Substitutions in an antibody Fv against the tetracyclin repressor SlmA-like C-terminal domain-containing protein

The target is the tetracyclin repressor SlmA-like C-terminal domain-containing protein, with the sequence: MTTAAAELETEVRRLRIRIISLTTAQLDEAAPPAASRRAAIREALTEFSQVGSEARPVPELADQNLADQVVVLLEHGLRSARTLPEPDRENRIDTLTEAAVRLRRTLA

Starting Fv, with heavy (HC) and light (LC) chains each numbered sequentially: VH: QITLKESGPTLVKPTQTLTLTCTVSGFSLTDYEVHWIRQPPGKALEWLGVIDKKGYKFYNAAFMSRLTITKDNSKNQVVLTMNNMDPVDTATYYCARFTRDLNVFDYWGQGTLVTVSS VL: DIQMTQSPSSLSASVGDRVTITCKASQDIDNLLAWYQQKPGKAPKLLIYDASNRFTGVPDRFSGSGYGTDFTFTISSLQPEDIATYFCQQNVDDPYTFGQGTKLEIK

Predicted structure:
Amino acid sequence: MTTAAAELETEVRRLRIRIISLTTAQLDEAAPPAASRRAAIREALTEFSQVGSEARPVPELADQNLADQVVVLLEHGLRSARTLPEPDRENRIDTLTEAAVRLRRTLA
Amino acid sequence: QITLKESGPTLVKPTQTLTLTCTVSGFSLTDYEVHWIRQPPGKALEWLGVIDKKGYKFYNAAFMSRLTITKDNSKNQVVLTMNNMDPVDTATYYCARFTRDLNVFDYWGQGTLVTVSS
Amino acid sequence: DIQMTQSPSSLSASVGDRVTITCKASQDIDNLLAWYQQKPGKAPKLLIYDASNRFTGVPDRFSGSGYGTDFTFTISSLQPEDIATYFCQQNVDDPYTFGQGTKLEIK
């Protein structure tokens, strides 16, 4: 496992933990520049799909599914990136990682 | 060899603005993020904030109204500015490099004690 | 914020003793916890990451375990150079938060 892949996998675990700890009230709270933490997560899911899943539409599921959706899209993006030659592989993984870190810090 | 060093005033009067500079060597600020962390005497370490390798800034909510972190990649410097200092802000201030693959602060500066007193 | 509570706050033990320090998180942090050693007047040094992995160069007498909310740090055979304050840190989320520390002395 490359260093880039290990970083992304760690951020996936962090995001999962952060999102599952949020109550409905906390999901409703403003998370600038997003209107709410919920909105920030849904916007990030779209970004993860754009980078790692050819912009396939992301279903709008209930709150209890948000963490799973984040994990699925980031793990798929990682698997997709592994099919790319360098430097495209590392650049894709780094882009996903930066998006994941940005989301996690927005939800803090 | 990787080093971080904090520099700035060691005595500040209440209400004044503190400016500390972290000068780094042996790595690039475009590759690693540097965080500011402080330790009041006899108390737990407190995370203050970070400027990441892309320039995004994230602050501990408890300090965000008076805290600014900037960097200059070409000068290898990360700068902490903290407004409206109070005696409770007396602490040793550290800058530290963070590595995301291990989730650790792997290299720390020596720290600088800042005393806030009339 | 995630609260990290350590016990005990201080500890006195003899050379060769087994020393155990605990850390409790206010919420599930998986295994995303580090242990640091800090000697007086010095910056912290990393000992353990991801709850149980020794950092490079750390002697094998230092170990960690735990998952979820309850974590344990152990020195299997205390040495004179181990006099320090030890503390945990959760690295799940900003703001990163630290235990208040356990001051270890040798009697």
């Amino acid at each position: 496992m490359t260093t880039a892949a290990a970083e992304l996998e760690t951020e996936v675990r962090r995001l999962r933990i952060r999102i599952i700890s949020l109550t409905t009230a906390q999901l409703d709270e403003a998370a600038p520049p997003a209107a709410s933490r919920r909105a920030a997560i849904r916007e990030a899911l779209t970004e993860f799909s754009q980078v790692g899943s050819e912009a396939r539409p992301v279903p709008e599921l209930a709150d209890q599914n948000l963490a799973d959706q984040v994990v699925v899209l980031l793990e798929h993006g990682l698997r997709s990136a592994r099919t790319l030659p360098e430097p495209d592989r590392e650049n894709r993984i780094d882009t996903l990682t930066e998006a994941a870190v940005r989301l996690r810090r927005t939800l803090a | 060899q990787i080093t971080l060093k904090e520099s700035g005033p060691t005595l500040v009067k209440p209400t004044q603005t503190l400016t500390l500079t972290c000068t780094v060597s042996g790595f690039s600020l475009t590759d690693y993020e540097v965080h500011w962390i402080r330790q009041p005497p006899g108390k737990a370490l407190e995370w203050l904030g970070v400027i990441d390798k892309k320039g995004y800034k994230f602050y501990n909510a408890a300090f965000m109204s008076r805290l600014t972190i900037t960097k200059d990649n070409s000068k290898n410097q990360v700068v902490l500015t903290m407004n409206n200092m109070d005696p409770v802000d007396t602490a040793t201030y550290y800058c530290a490099r963070f590595t995301r693959d291990l989730n650790v602060f792997d290299y720390w500066g020596q720290g600088t004690l800042v005393t806030v007193s009339s | 914020d995630i609260q990290m509570t350590q016990s005990p706050s201080s500890l006195s033990a003899s050379v060769g003793d087994r020393v155990t320090i605990t850390c409790k998180a206010s919420q599930d942090i998986d295994n995303l916890l580090a242990w640091y050693q800090q000697k007086p007047g010095k910056a912290p040094k990393l000992l353990i990451y991801d709850a149980s992995n020794r950092f490079t160069g750390v002697p094998d007498r230092f170990s960690g375990s735990g998952y979820g909310t309850d974590f344990t740090f152990t020195i299997s055979s205390l040495q004179p150079e181990d006099i320090a304050t030890y503390f945990c840190q959760q690295n799940v989320d900003d703001p990163y938060t630290f235990g208040q520390g356990t001051k270890l002395e040798i009697k």

All structures and binding outcomes here are computed predictions rather than measurements.

Round 1. Relative to the starting design, HC F98Y seems to leave predicted complex formation unaffected. The CDR-H3 phenylalanine only grazes target R14, whereas tyrosine hydrogen-bonds to it. LC L32 meanwhile loses its packing on that arginine, which may cancel the gain. The starting Fv remains the working design.

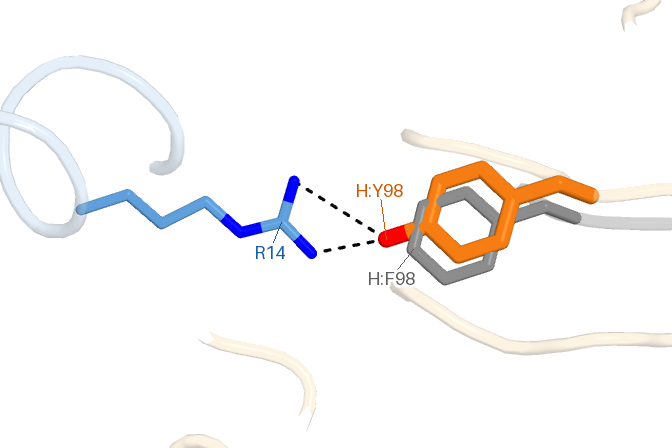
HC F98Y beside target R14, with the old side chain in gray, the new one in orange and the target residue in blue. Only one of the repeated predictions is pictured each time, with dashes for its possible hydrogen bonds; the text goes by what most predictions agree on, which may be fewer bonds.

Round 2. HC D52E/F98A/R100V amounts to a predicted loss for binding and is discarded. Beforehand, HC D52 and F98 lightly touch target R105 and R14, respectively, and HC R100 packs against target E7 and V101 near the like-charged R105. The variant cannot be placed reliably on the target, and no single substitution can be blamed.

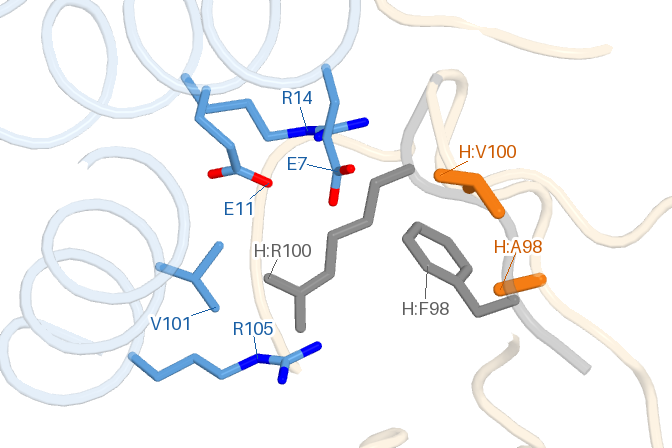
HC F98A/R100V with target E7, E11, R14, V101 and R105.

Round 3. With HC K54H/F98R/N103D, the modelled hold on the target is essentially unchanged. HC H54 adds a hydrogen bond to target E98, HC R98 forms salt bridges with target E7 and E11, and HC D103 pairs with target R14, R104 and R105. Both new charges also lie near like charges, however, and packing is lost elsewhere, plausibly offsetting these gains. The set is not kept.

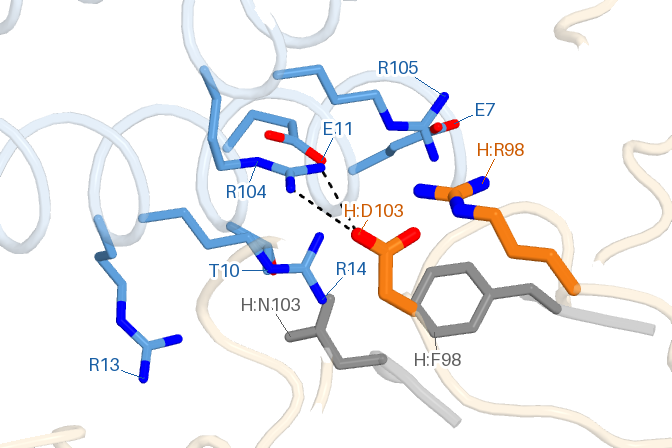
HC F98R/N103D among target E7, E11, R14, R104 and R105.

Round 4. Once HC F58L is introduced, the Fv becomes a weaker binder in the prediction. The CDR-H2 phenylalanine rests against target R105, as flat rings often do against arginine. The leucine variant gives no dependable model of the complex, so its contacts cannot explain the loss. Phenylalanine stays.

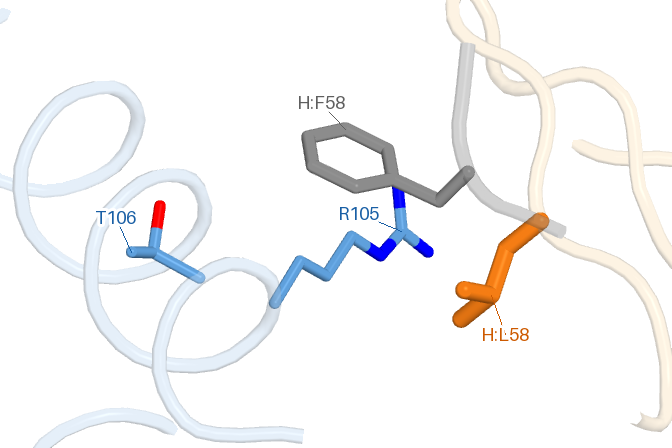
HC F58L beside target R105 and T106.

Round 5. With HC Y56F in place, predicted binding is about the same as for the working design. Without its hydroxyl, this CDR-H2 ring goes from skimming target R102 to packing against it. The closer contact apparently adds little, and tyrosine is retained.

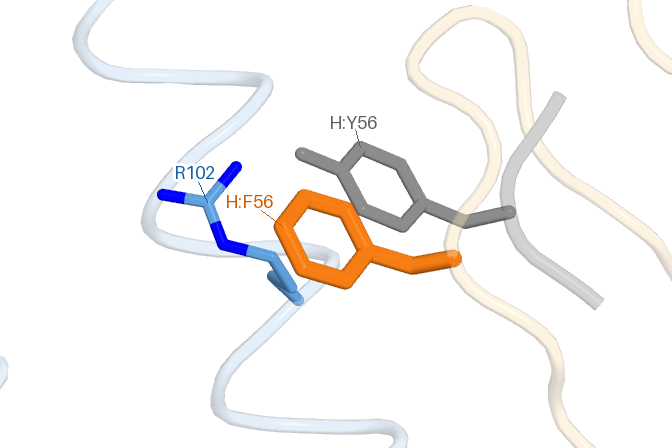
HC Y56F beside target R102.

Round 6. Relative to the working design, LC L32F is predicted to favor complex formation. Leucine at this CDR-L1 position packs only against target R14, while phenylalanine covers target T10, R13, R14 and I17. These residues line one face of a helix, and the broader ring probably fills the space along it more completely. LC F32 is carried forward.

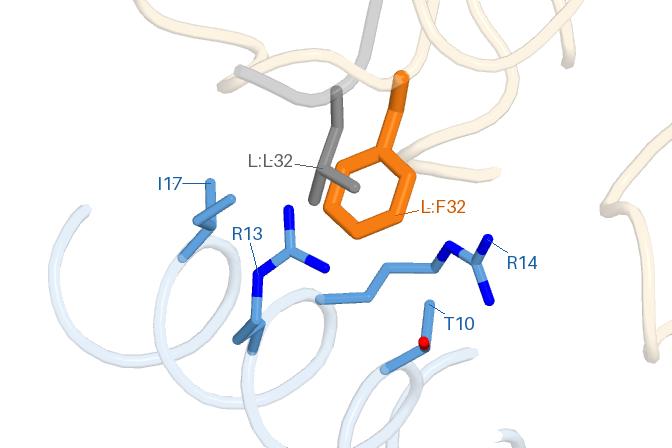
LC L32F with target T10, R13, R14 and I17.

Round 7. LC D30W registers as a computed loss for binding and is dropped. The CDR-L1 aspartate forms a salt bridge with target R13 and lies against target I17; tryptophan keeps only the latter contact. Hydrogen bonds from HC N103 to target R14 and from LC N31 to target R13 also disappear, as does LC V92 packing on target I17. The bulky ring likely both forfeits a useful charge pair and unsettles its surroundings.

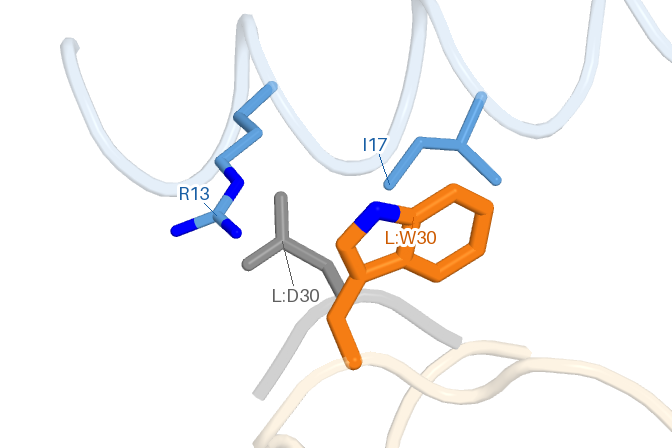
LC D30W beside target R13 and I17.

Round 8. With HC E33D, the predicted hold on the target stays much the same. Shortening this CDR-H1 acid reduces its salt bridge with target R105 to a marginal contact. A new bridge from HC R100 to target E98 may compensate, although HC D52 now also approaches that like-charged glutamate. HC E33 is retained.

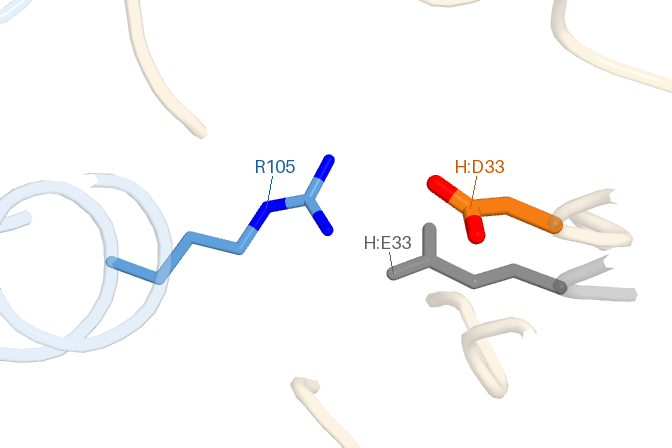
HC E33D beside target R105.

Round 9. Once HC F58I/R100D and LC F32L are introduced, the Fv is expected to be a much weaker binder. The substitutions remove the HC F58 ring from target R102 and R105, reverse the charge of the loosely engaged HC R100, and undo round 6. No reliable complex emerges. Losing LC F32 probably contributes, but its share cannot be separated, and the set is discarded.

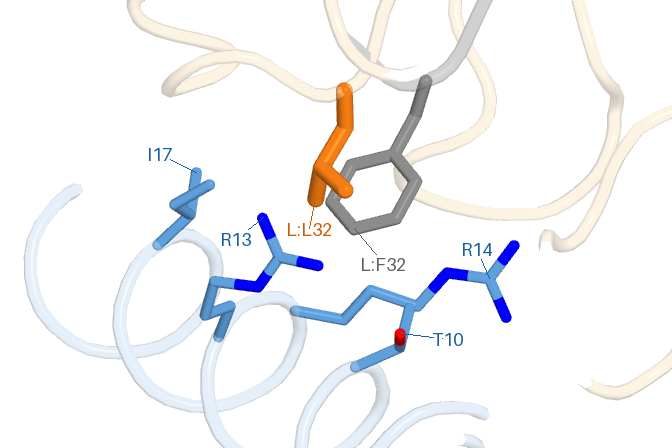
LC F32L with target T10, R13, R14 and I17.

Round 10. With LC D93F in place, predicted binding is far stronger than for the working design. The CDR-L3 aspartate packs and forms a salt bridge with target R18, whereas phenylalanine lies against target I17, R18 and R104. Covering the isoleucine and the long arginine side chains appears to be worth more than the charge pair. Elsewhere, HC R100 gains a salt bridge with target E7 and HC L102 a backbone hydrogen bond to target R14, while HC F58, HC N103 and LC D94 give up some contact. LC F93 joins the working design.

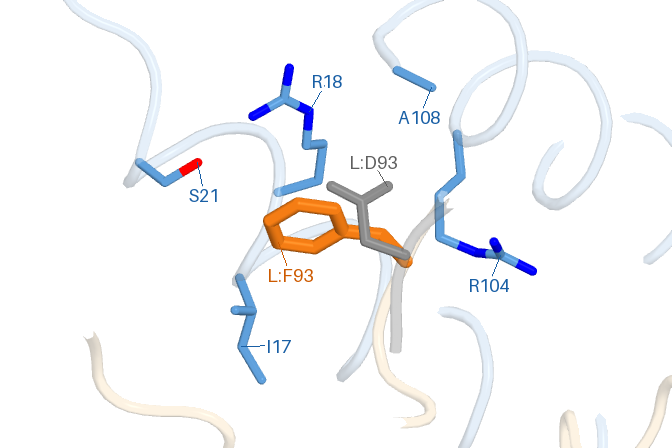
LC D93F with target I17, R18, S21, R104 and A108.

Round 11. Relative to the working design, LC N91Y seems to disfavor complex formation in the model and is not kept. Either residue at this CDR-L3 position makes a backbone hydrogen bond to target R14, so the cost of the larger side chain is probably indirect. HC L102 loses its bond to target R14 and LC F93 its packing on target R104, apparently outweighing gains such as a salt bridge from HC K53 to target E98.

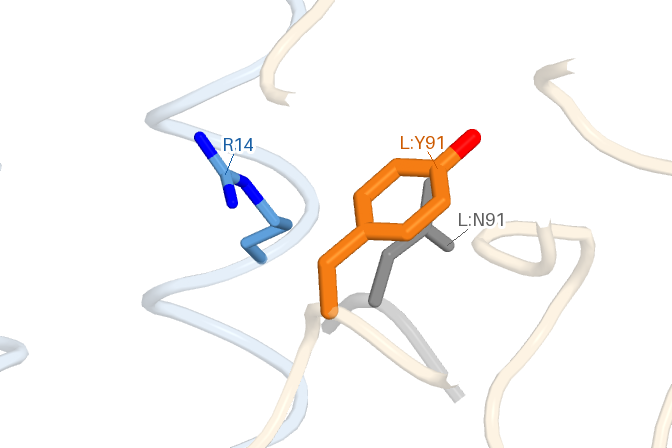
LC N91Y beside target R14.

Round 12. HC E33Y/R100Q with LC N91R amounts to a large predicted loss for binding. HC Y33 only brushes target R105, and HC Q100 trades the salt bridge with target E7 for a hydrogen bond to target E11. LC R91 keeps its backbone bond to target R14, but HC L102 loses its own. The missing charge pairs and an added arginine near a basic surface may outweigh new hydrogen bonds elsewhere, though no cause is isolated. The working design stands.

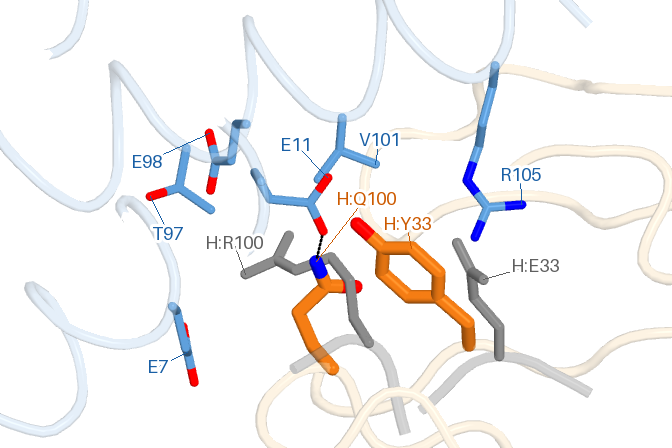
HC E33Y/R100Q with target E7, E11, T97, E98, V101 and R105.

Round 13. With LC F93Y, the computed hold on the target is effectively unchanged. Tyrosine rests against target I17, R18 and R104 just as phenylalanine does, suggesting that the ring matters and the hydroxyl is merely tolerated. Phenylalanine stays.

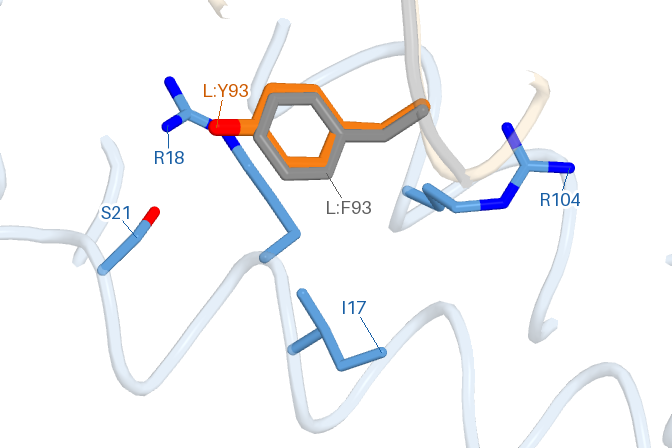
LC F93Y with target I17, R18, S21 and R104.

Round 14. Once HC F58V/D101G and LC D94E are introduced, the Fv is predicted to become a tighter binder. The longer LC E94 keeps the salt bridge with target R104 and also pairs and packs with target R105, which HC V58 still contacts. HC G101 gives up the aspartate's contacts with target T2 and E7 for a backbone hydrogen bond to target R14, and LC N91 gains a further bond to that arginine. Better reach and removal of an acid beside target E7 may both help, but neither is tested alone. All three substitutions are carried forward.

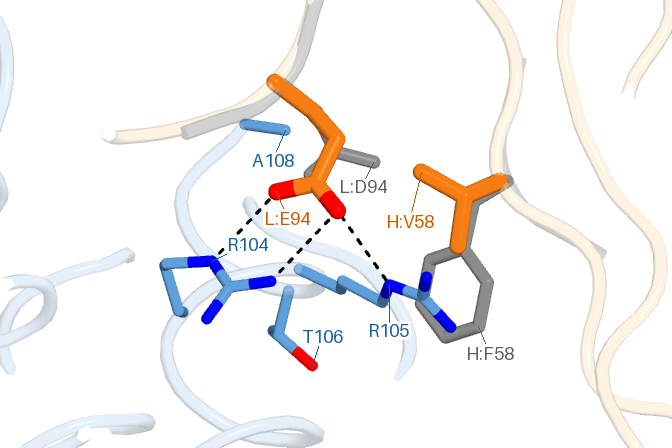
LC D94E and HC F58V with target R104, R105, T106 and A108.

Round 15. With HC G101Y in place, modelled binding is about the same as for the working design. Tyrosine preserves the backbone bond to target R14, adds packing against target E7 and hydrogen-bonds to target T10. The shared backbone contact may matter more than side-chain size at this CDR-H3 position. Glycine is retained.

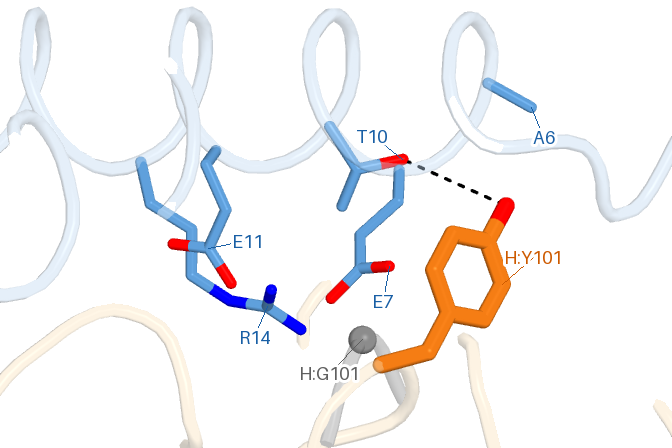
HC G101Y with target A6, E7, T10, E11 and R14.

Round 16. Relative to the working design, HC G101D with LC F32L/F93D is predicted to strongly disfavor complex formation. LC L32 no longer reaches target T10, and LC D93 forms salt bridges with target R18 and R104 but leaves target I17. HC D101 bonds through its backbone to target T10 instead of R14, HC L102 also releases target R14, and HC E33 and R100 lose their salt bridges. Rounds 6 and 10 suggest that removing the rings contributes. These reversions are discarded.

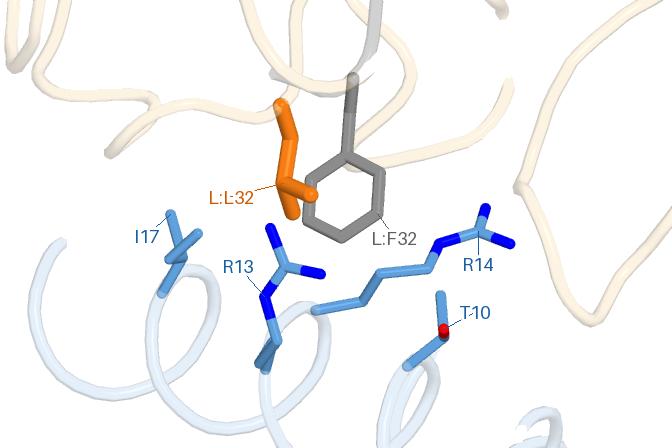
LC F32L beside target T10, R13, R14 and I17.

The best design overall is that of round 14, which carries HC F58V/D101G and LC L32F/D93F/D94E. Its interface is confidently modelled, and its predicted binding is far stronger than that of the starting Fv.

Final sequence: VH: QITLKESGPTLVKPTQTLTLTCTVSGFSLTDYEVHWIRQPPGKALEWLGVIDKKGYKVYNAAFMSRLTITKDNSKNQVVLTMNNMDPVDTATYYCARFTRGLNVFDYWGQGTLVTVSS VL: DIQMTQSPSSLSASVGDRVTITCKASQDIDNFLAWYQQKPGKAPKLLIYDASNRFTGVPDRFSGSGYGTDFTFTISSLQPEDIATYFCQQNVFEPYTFGQGTKLEIK

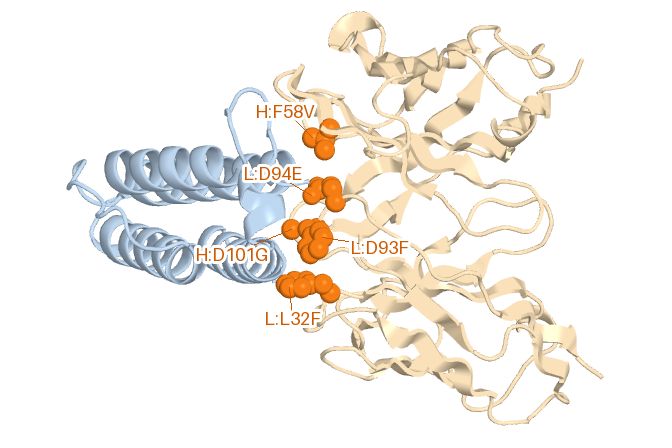
The whole final complex, with the target in pale blue, the binder in pale orange and side chains that differ from the start as orange spheres.

On this arginine-rich helical surface, the predictions most clearly favor aromatic packing: phenylalanine at LC 32 across target T10, R13, R14 and I17, and phenylalanine or tyrosine at LC 93 against target I17, R18 and R104. Around these rings they favor acids, with LC D30 facing target R13 and LC E94 reaching target R104 and R105, although the glutamate is tested only in combination. HC E33, K54 and R100 pair with target R105, E98 and E7, respectively, and aspartate also serves at HC 33. Target R14 is held by backbone hydrogen bonds from LC N91, HC L102 and HC 101, where glycine and tyrosine do about equally well.

The predictions disfavor removing either light-chain ring, placing tryptophan at LC 30 or placing tyrosine at LC 91. Every set that replaces HC R100 also fares worse, though that change is never isolated. HC 58 follows no simple size rule, since leucine alone is unfavorable while valine belongs to a favorable set. Extra hydrogen bonds and salt bridges do not by themselves ensure a predicted gain, particularly where they displace packing or bring like charges together.